Researcher: How does a small protein grip a surface that is nearly all loops, where stiff prolines and small polar residues alternate with acids? That is the problem posed by this LppP/LprE family lipoprotein from Nocardia, shown here in what may be only one domain. The binder is a 69-residue minibinder. Every structure and every binding effect discussed here is computed from models, not measured.

Target sequence: MSSPEPAPPTSDAPTSAQVPDGPVTAGAGRCLDPNSPLVAAAISSLGFAPGGNPFAVERTSDAAVGSCPALLWALVGTPHGTASSPSHVLFFAHAGYLGTATTAATPYTEVVGSSDRTVEVRYRWLDADEPNCCPAGGPTVITFTLGADGDTITPNPAIPNEVGLPVR

Starting design: MEVKILKILKEEEYELNGKRYYDYYLYVEYEENGEKYEEYFLLRRSSKKSEEELKKLLRKDVEMYIKHR

Where does the starting design sit?

Modeller: In the modelled complex, the binder's strand 3 does most of the work. Its backbone hydrogen-bonds with the target's H80 to S85 loop, and again near the target's D129 and N132. Strands 1 and 2 reach the target's P50, A128, E162 and P166, while the helix covers P131 to C134. The site therefore asks for nonpolar contact and for polar or positive groups near its acids.

Researcher: Take strand 3 first, with Y40->K and L42->F. What happens?

Modeller: The pair is predicted to be damaging, so the running best stays as it is. Y40 lies against the target's P50, S85 and P86. K40 instead hydrogen-bonds to the target's N53 and to the backbone of P50 and P79. F42 keeps L42's contact with the target's L126 and adds S84. Losing an aromatic ring beside prolines probably costs more than the new polar contacts return, though F42 may share the blame.

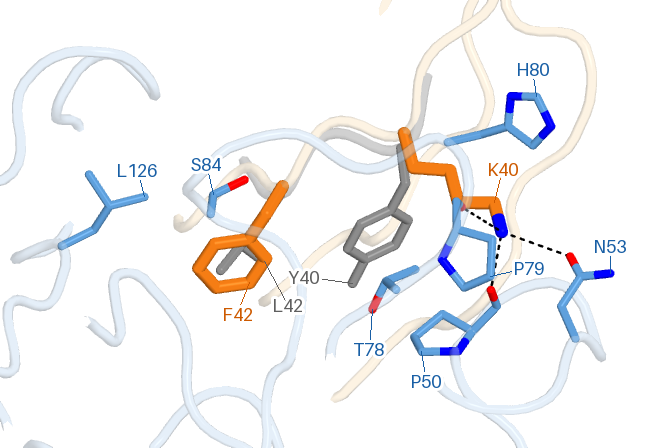
Y40->K and L42->F near the target's P50, N53, H80 and L126, with old side chains gray, new ones orange and target residues blue. Dashes in these pictures mark polar contacts in a single prediction; some don't hold up in repeat predictions, and the text doesn't count them.

Researcher: And Y40->F with R45->E, also on strand 3?

Modeller: This pair is predicted to be tolerated, with affinity about level, and the running best is kept. F40 still covers the target's P50, S85 and P86, which suggests that the ring matters more than its hydroxyl. R45 forms a salt bridge with the target's D129, whereas E45 puts a like charge there. A level result for two mutations could hide opposing effects.

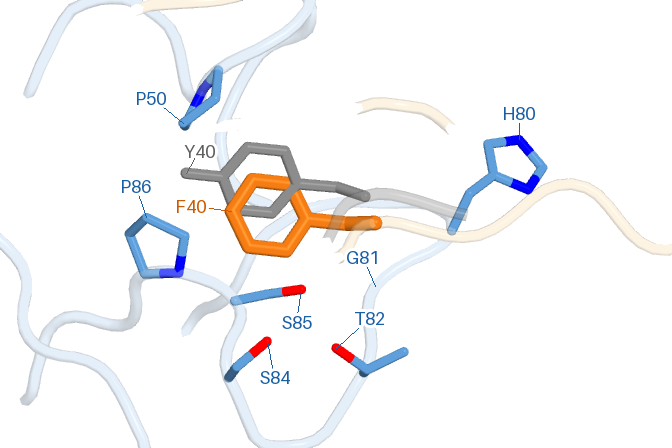
Y40->F beside the target's P50, H80, T82, S85 and P86.

Researcher: On the helix, what do D61->E and M64->F do together?

Modeller: Predicted affinity is lower, and neither mutation is kept. E61 preserves D61's contacts with the target's P131 and N132, including the hydrogen bond to N132's backbone. M64 touches the target's P131 and C133, but F64 keeps only C133. Nearby, the binder's F41 loses N132 and H68 loses C134. The bulkier ring may fit poorly, but the pair does not isolate it.

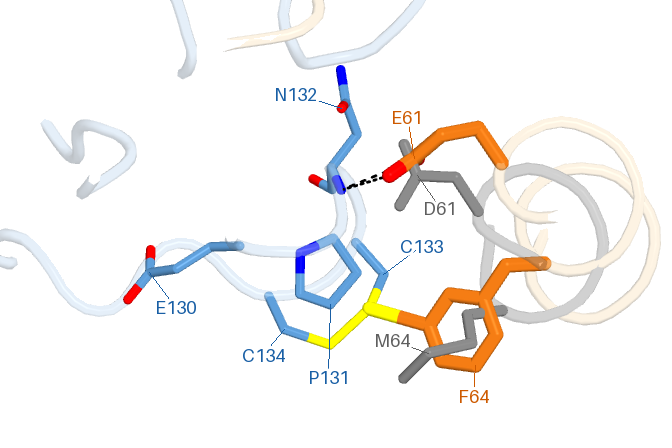
D61->E and M64->F around the target's P131, N132, C133 and C134.

Researcher: Now two loop positions, N17->Y and S46->N?

Modeller: Together they are predicted to be damaging, and the running best is unchanged. N17 hydrogen-bonds to the target's E162, while Y17 turns to N161. N46 keeps the hydrogen bonds that S46 makes with the target's D129 and adds side-chain contact. Meanwhile the binder's L16 loses E162 and Y21 loses A128. The larger side chain at 17 may be disturbing these neighbours.

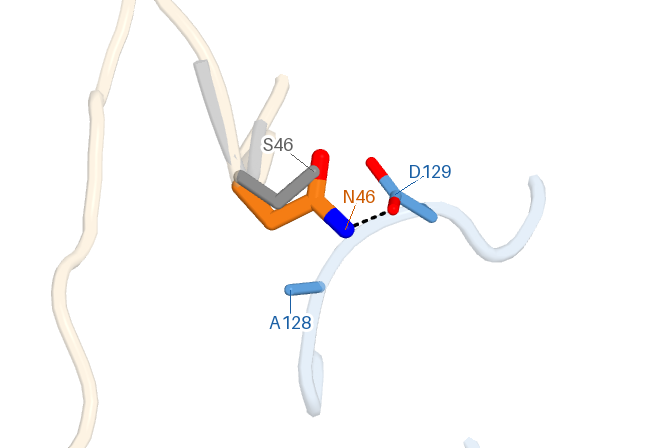
S46->N beside the target's A128 and D129.

Researcher: Back to the helix, with D61->N and Y65->K?

Modeller: Predicted affinity drops, so both are set aside. N61 still hydrogen-bonds to the backbone of the target's N132 but no longer presses against P131 and N132. Y65 rests on the target's T82, which K65 only grazes. Trading an aromatic side chain for a charged one plausibly weakens that contact, although N61 could also contribute.

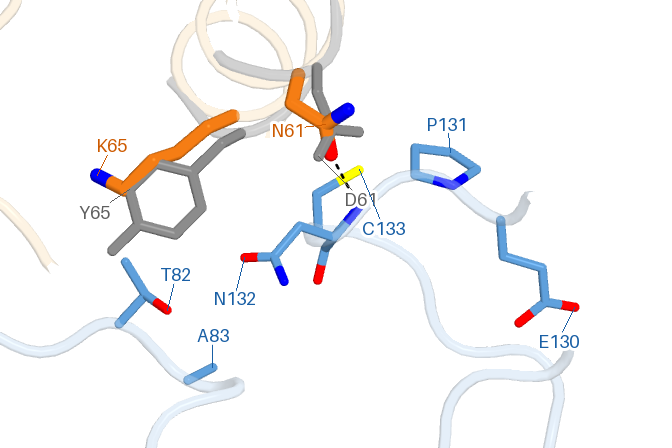
D61->N and Y65->K near the target's T82, P131, N132 and C133.

Researcher: What about E38->Q and F41->D on strand 3?

Modeller: This variant is predicted to be damaging, and the running best stands. Position 38 only skims the target's H80 with either residue. F41 covers the target's T82 and N132, whereas D41 offers just a hydrogen bond to T82. A small charged group likely cannot replace the broad nonpolar surface of phenylalanine, and this seems the likelier source of the loss.

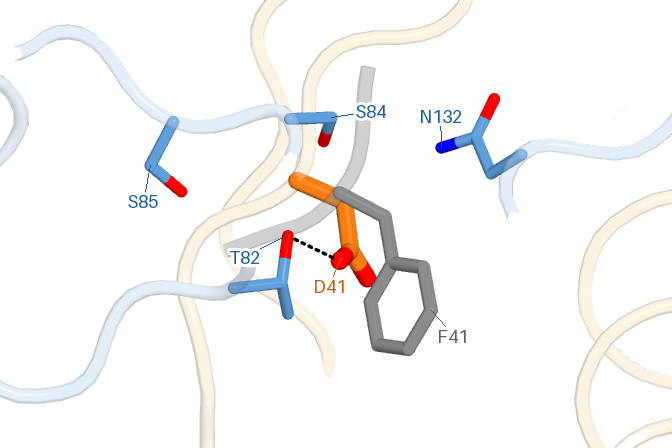
F41->D by the target's T82, S84, S85 and N132.

Researcher: Consider R44->S on strand 3 with Y65->H on the helix.

Modeller: Predicted to be advantageous, the pair is carried forward, and the running best now has S44 and H65. R44 hydrogen-bonds to the backbone of the target's L126, touches D127 and pairs through its backbone with D129. S44 keeps only contact with L126. H65 still rests on the target's T82. The contacts do not explain the gain, and neither mutation can claim it.

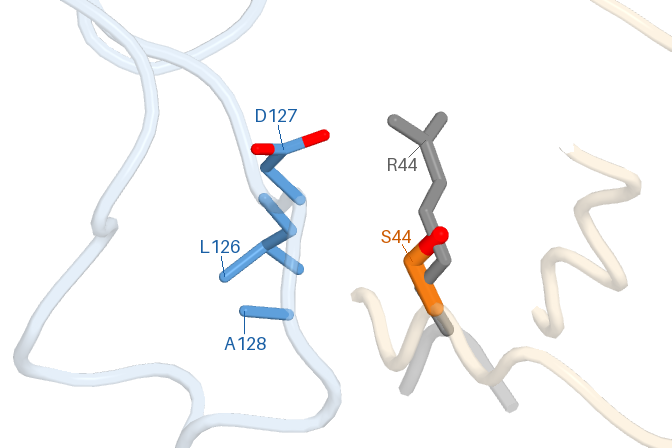
R44->S near the target's L126, D127 and A128.

Researcher: Starting from that design, how do N17->L and K19->F fare?

Modeller: They are predicted to be strongly damaging, and the running best keeps N17 and K19. The model gives no reliable placement for the variant, so new contacts cannot be read. Beforehand, N17 hydrogen-bonds to the target's E162 and K19 forms a salt bridge with D127. Both mutations put nonpolar groups opposite acids, a likely mismatch.

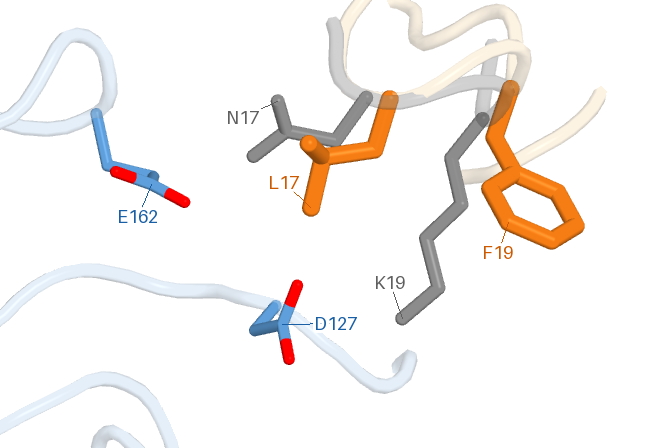
N17->L and K19->F laid onto the earlier design's pose, with the target's D127 and E162.

Researcher: Does N17->K, combined with E39->D, behave differently?

Modeller: Predicted affinity is far lower here too, and the running best does not change. K17 gains a salt bridge with the target's E162. D39 keeps E39's contact with the target's T82 and adds H80. On contacts alone the variant looks sound, so they do not explain the loss, nor do they show which mutation causes it.

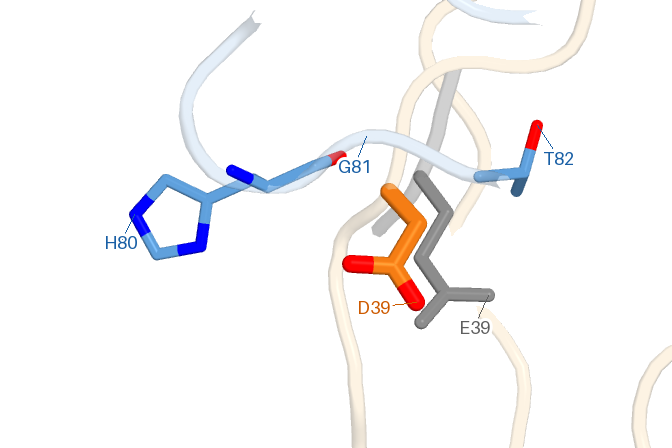
E39->D beside the target's H80, G81 and T82.

Researcher: And L42->M with R45->K?

Modeller: The outcome is predicted to be damaging, so L42 and R45 remain. M42 retains the backbone hydrogen bonds to the target's S84 and N132 and the contact with L126, but loses P107. K45 stays against the target's D129 without R45's hydrogen bond to the backbone of E130. Those two losses may contribute; the contacts cannot rank them.

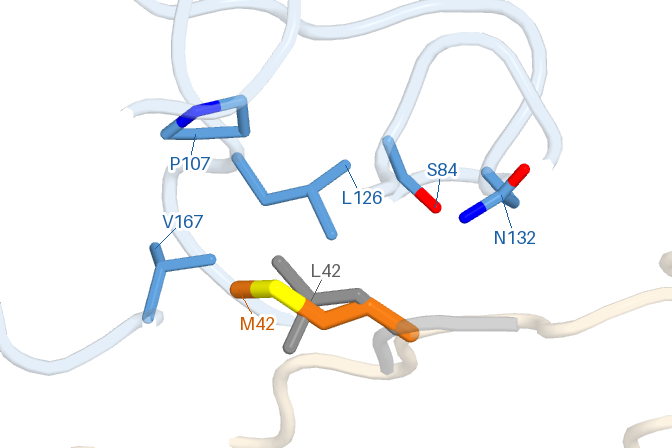
L42->M near the target's S84, P107, L126 and N132.

Researcher: Suppose Y21->F on strand 2 joins S44->A on strand 3.

Modeller: Predicted affinity falls sharply, and the running best is retained. Y21 both touches and hydrogen-bonds to the target's D127; F21 only touches it. A44 keeps S44's contact with the target's L126. Removing a polar group that faces an acid is a plausible cost, even though the binder's R45 gains a salt bridge with D129. The share owed to A44 is unknown.

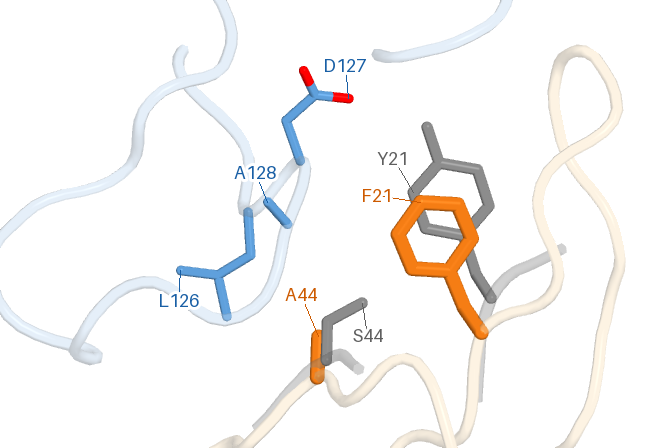
Y21->F and S44->A around the target's L126, D127 and A128.

Researcher: Position 40 again, this time Y40->L, with R45->N?

Modeller: This is predicted to be strongly damaging, and neither mutation is kept. No dependable pose emerges, so only the old contacts can be described. Y40 covers the target's P50, S84, S85 and P86, and R45 sits against D129 while hydrogen-bonding to the backbone of E130. Leucine is nonpolar but has no aromatic ring, which may be what position 40 misses. R45->N remains a possible cause.

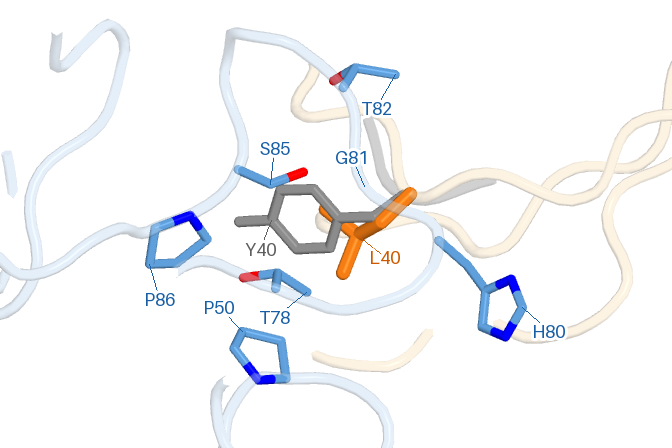
Y40->L by the target's P50, T78, H80, T82 and P86.

Researcher: What follows from K7->E on strand 1 and S44->R on strand 3?

Modeller: Predicted affinity is higher, and both enter the running best, which restores the starting design's arginine at 44. R44 regains its hydrogen bond to the backbone of the target's L126 and its backbone pairing with D129. Position 7 has no lasting contact with the target before or after. The long, polar arginine may account for the gain, but K7->E is not excluded.

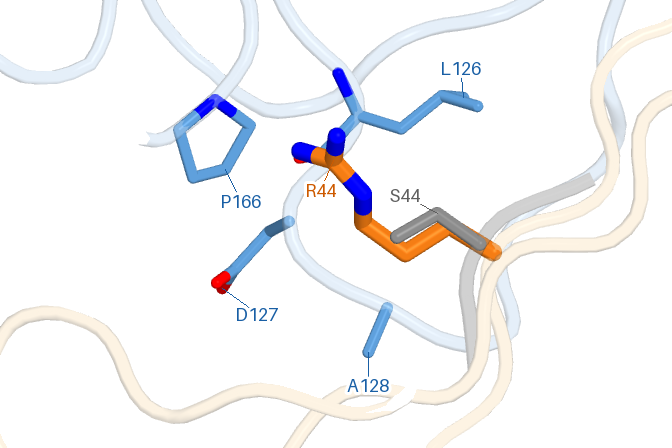
S44->R near the target's L126, D127, A128 and P166.

Researcher: Next, E39->Q and F41->I?

Modeller: The pair is predicted to be strongly damaging, leaving the running best alone. Q39 keeps the target's T82 but loses H80. I41 merely brushes T82 and N132, which F41 covers well. The neighbouring Y40 also loses backbone hydrogen bonds with T82. Isoleucine is smaller than phenylalanine and probably fills less of this surface, though Q39 may add to the damage.

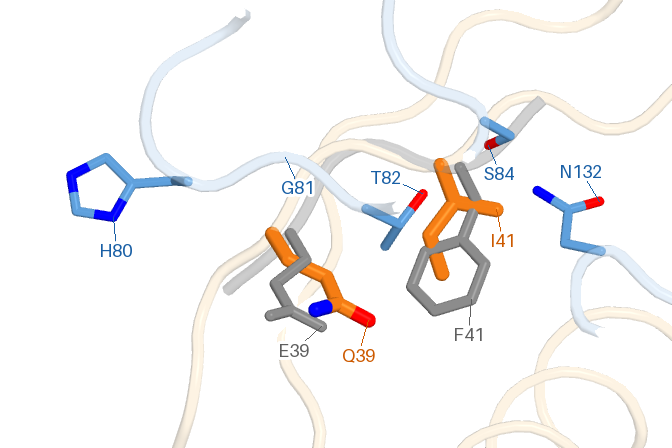
E39->Q and F41->I around the target's H80, T82, S84 and N132.

Researcher: Can lysine stand in for arginine, as R44->K, alongside E38->Y?

Modeller: Not in this pairing: predicted affinity is much lower, and the running best holds. K44 stays against the target's L126, adds A128 and keeps the backbone pairing with D129, but loses the hydrogen bond to L126's backbone. Y38 only skims H80, as E38 does. Positive charge alone may not be enough at 44, yet Y38 could also be responsible.

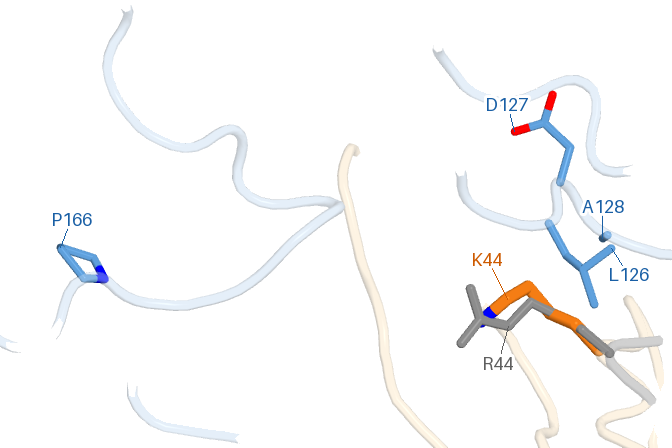
R44->K beside the target's L126, D127, A128 and P166.

Researcher: How about Y25->P on strand 2 and D61->T on the helix?

Modeller: These are predicted to be damaging, and neither is adopted. Y25 grazes the target's L165, and P25 has no stable contact. D61 touches the target's P131 and hydrogen-bonds to N132's backbone; T61 only touches N132. Losing that polar contact is a plausible cost, although Y25->P may matter as much.

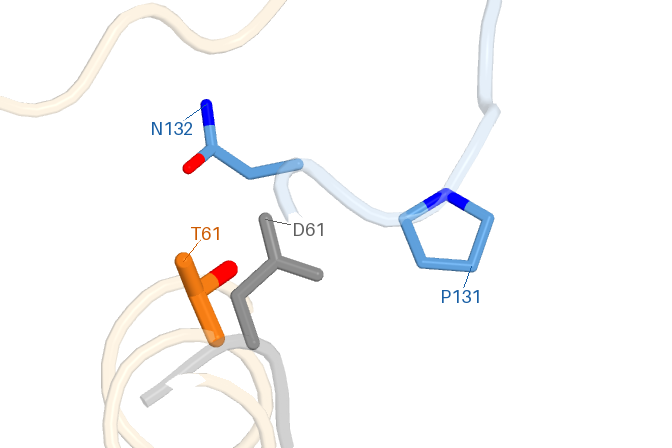
D61->T near the target's P131 and N132.

Researcher: And two more helix positions, E51->R and M64->L?

Modeller: The pair is predicted to be advantageous, so R51 and L64 join the running best. L64 touches the target's P131 and C133, just as M64 does. Position 51 makes no lasting contact in either form. The listed contacts therefore do not explain the improvement, and credit stays undivided.

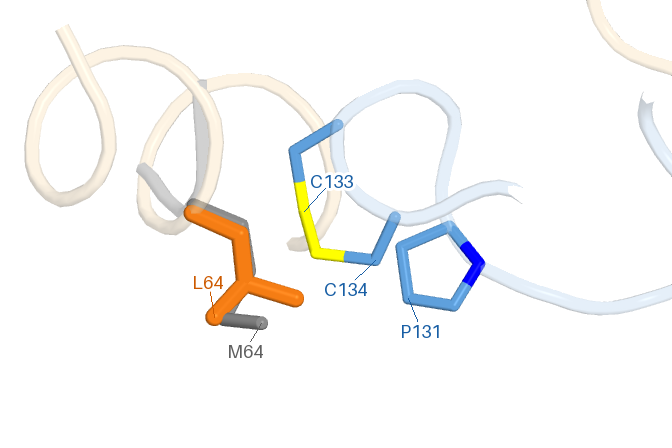
M64->L against the target's P131, C133 and C134.

Researcher: On strand 1, what do Y14->M and L16->I change?

Modeller: Very little: the pair is predicted to be tolerated, and the running best keeps Y14 and L16. M14 loses Y14's contact with the target's P166, and the binder's E12 loses R168. I16, similar in size and polarity to leucine, still touches N161 and E162. This edge seems forgiving, unless one mutation offsets the other.

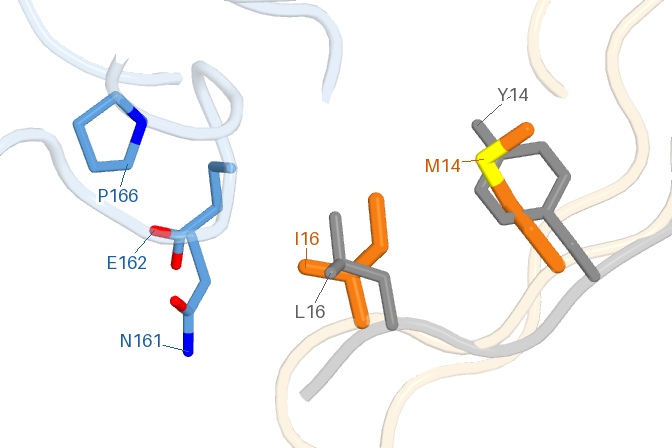
Y14->M and L16->I near the target's N161, E162 and P166.

Researcher: Which design is the overall best, and how does it differ from the start?

Modeller: It is the running best carrying K7->E, E51->R, M64->L and Y65->H, with R44 as in the starting design. Its predicted affinity is far higher than the start's, and its modelled interface is confident.

Final design: MEVKILEILKEEEYELNGKRYYDYYLYVEYEENGEKYEEYFLLRRSSKKSREELKKLLRKDVELHIKHR

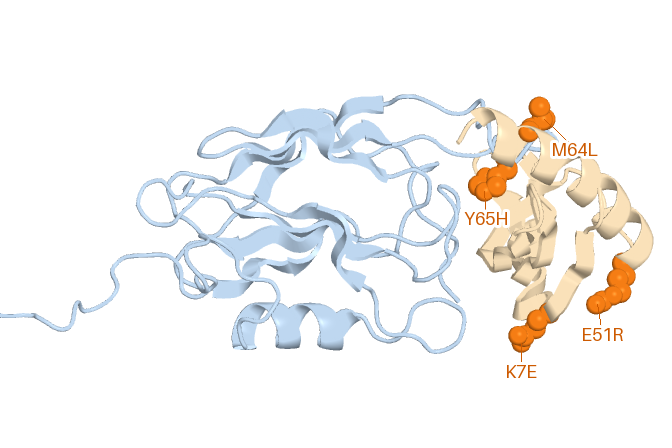
The whole final complex, with the target pale blue, the binder pale orange and the side chains that differ from the start as orange spheres.

Researcher: What, then, does this target want from a binder?

Modeller: The predictions favor a strand 3 that keeps its backbone hydrogen bonds and carries the right side chains. Position 40 favors an aromatic ring near the target's P50: phenylalanine is tolerated, while variants with lysine or leucine do worse. Position 41 favors phenylalanine over aspartate or isoleucine, and 42 favors leucine. Arginine looks best at 44, though serine appears in one improved variant. At 45, arginine suits the acidic D129, but the tolerated glutamate variant leaves its importance open.

Around the other acids, the predictions favor N17 near E162, K19 near D127 and Y21 with its hydroxyl. Nonpolar replacements there accompany large losses, but a salt bridge from K17 does not rescue its variant either. On the helix, aspartate is favored at 61, a flexible nonpolar residue at 64 rather than phenylalanine, and histidine or tyrosine at 65 rather than lysine. E39 is worth keeping, since both variants that change it fare far worse.

Most of these lessons come from paired mutations, so they are leads, not proofs. The roles of E7 and R51, which lie outside the contacts, remain unresolved.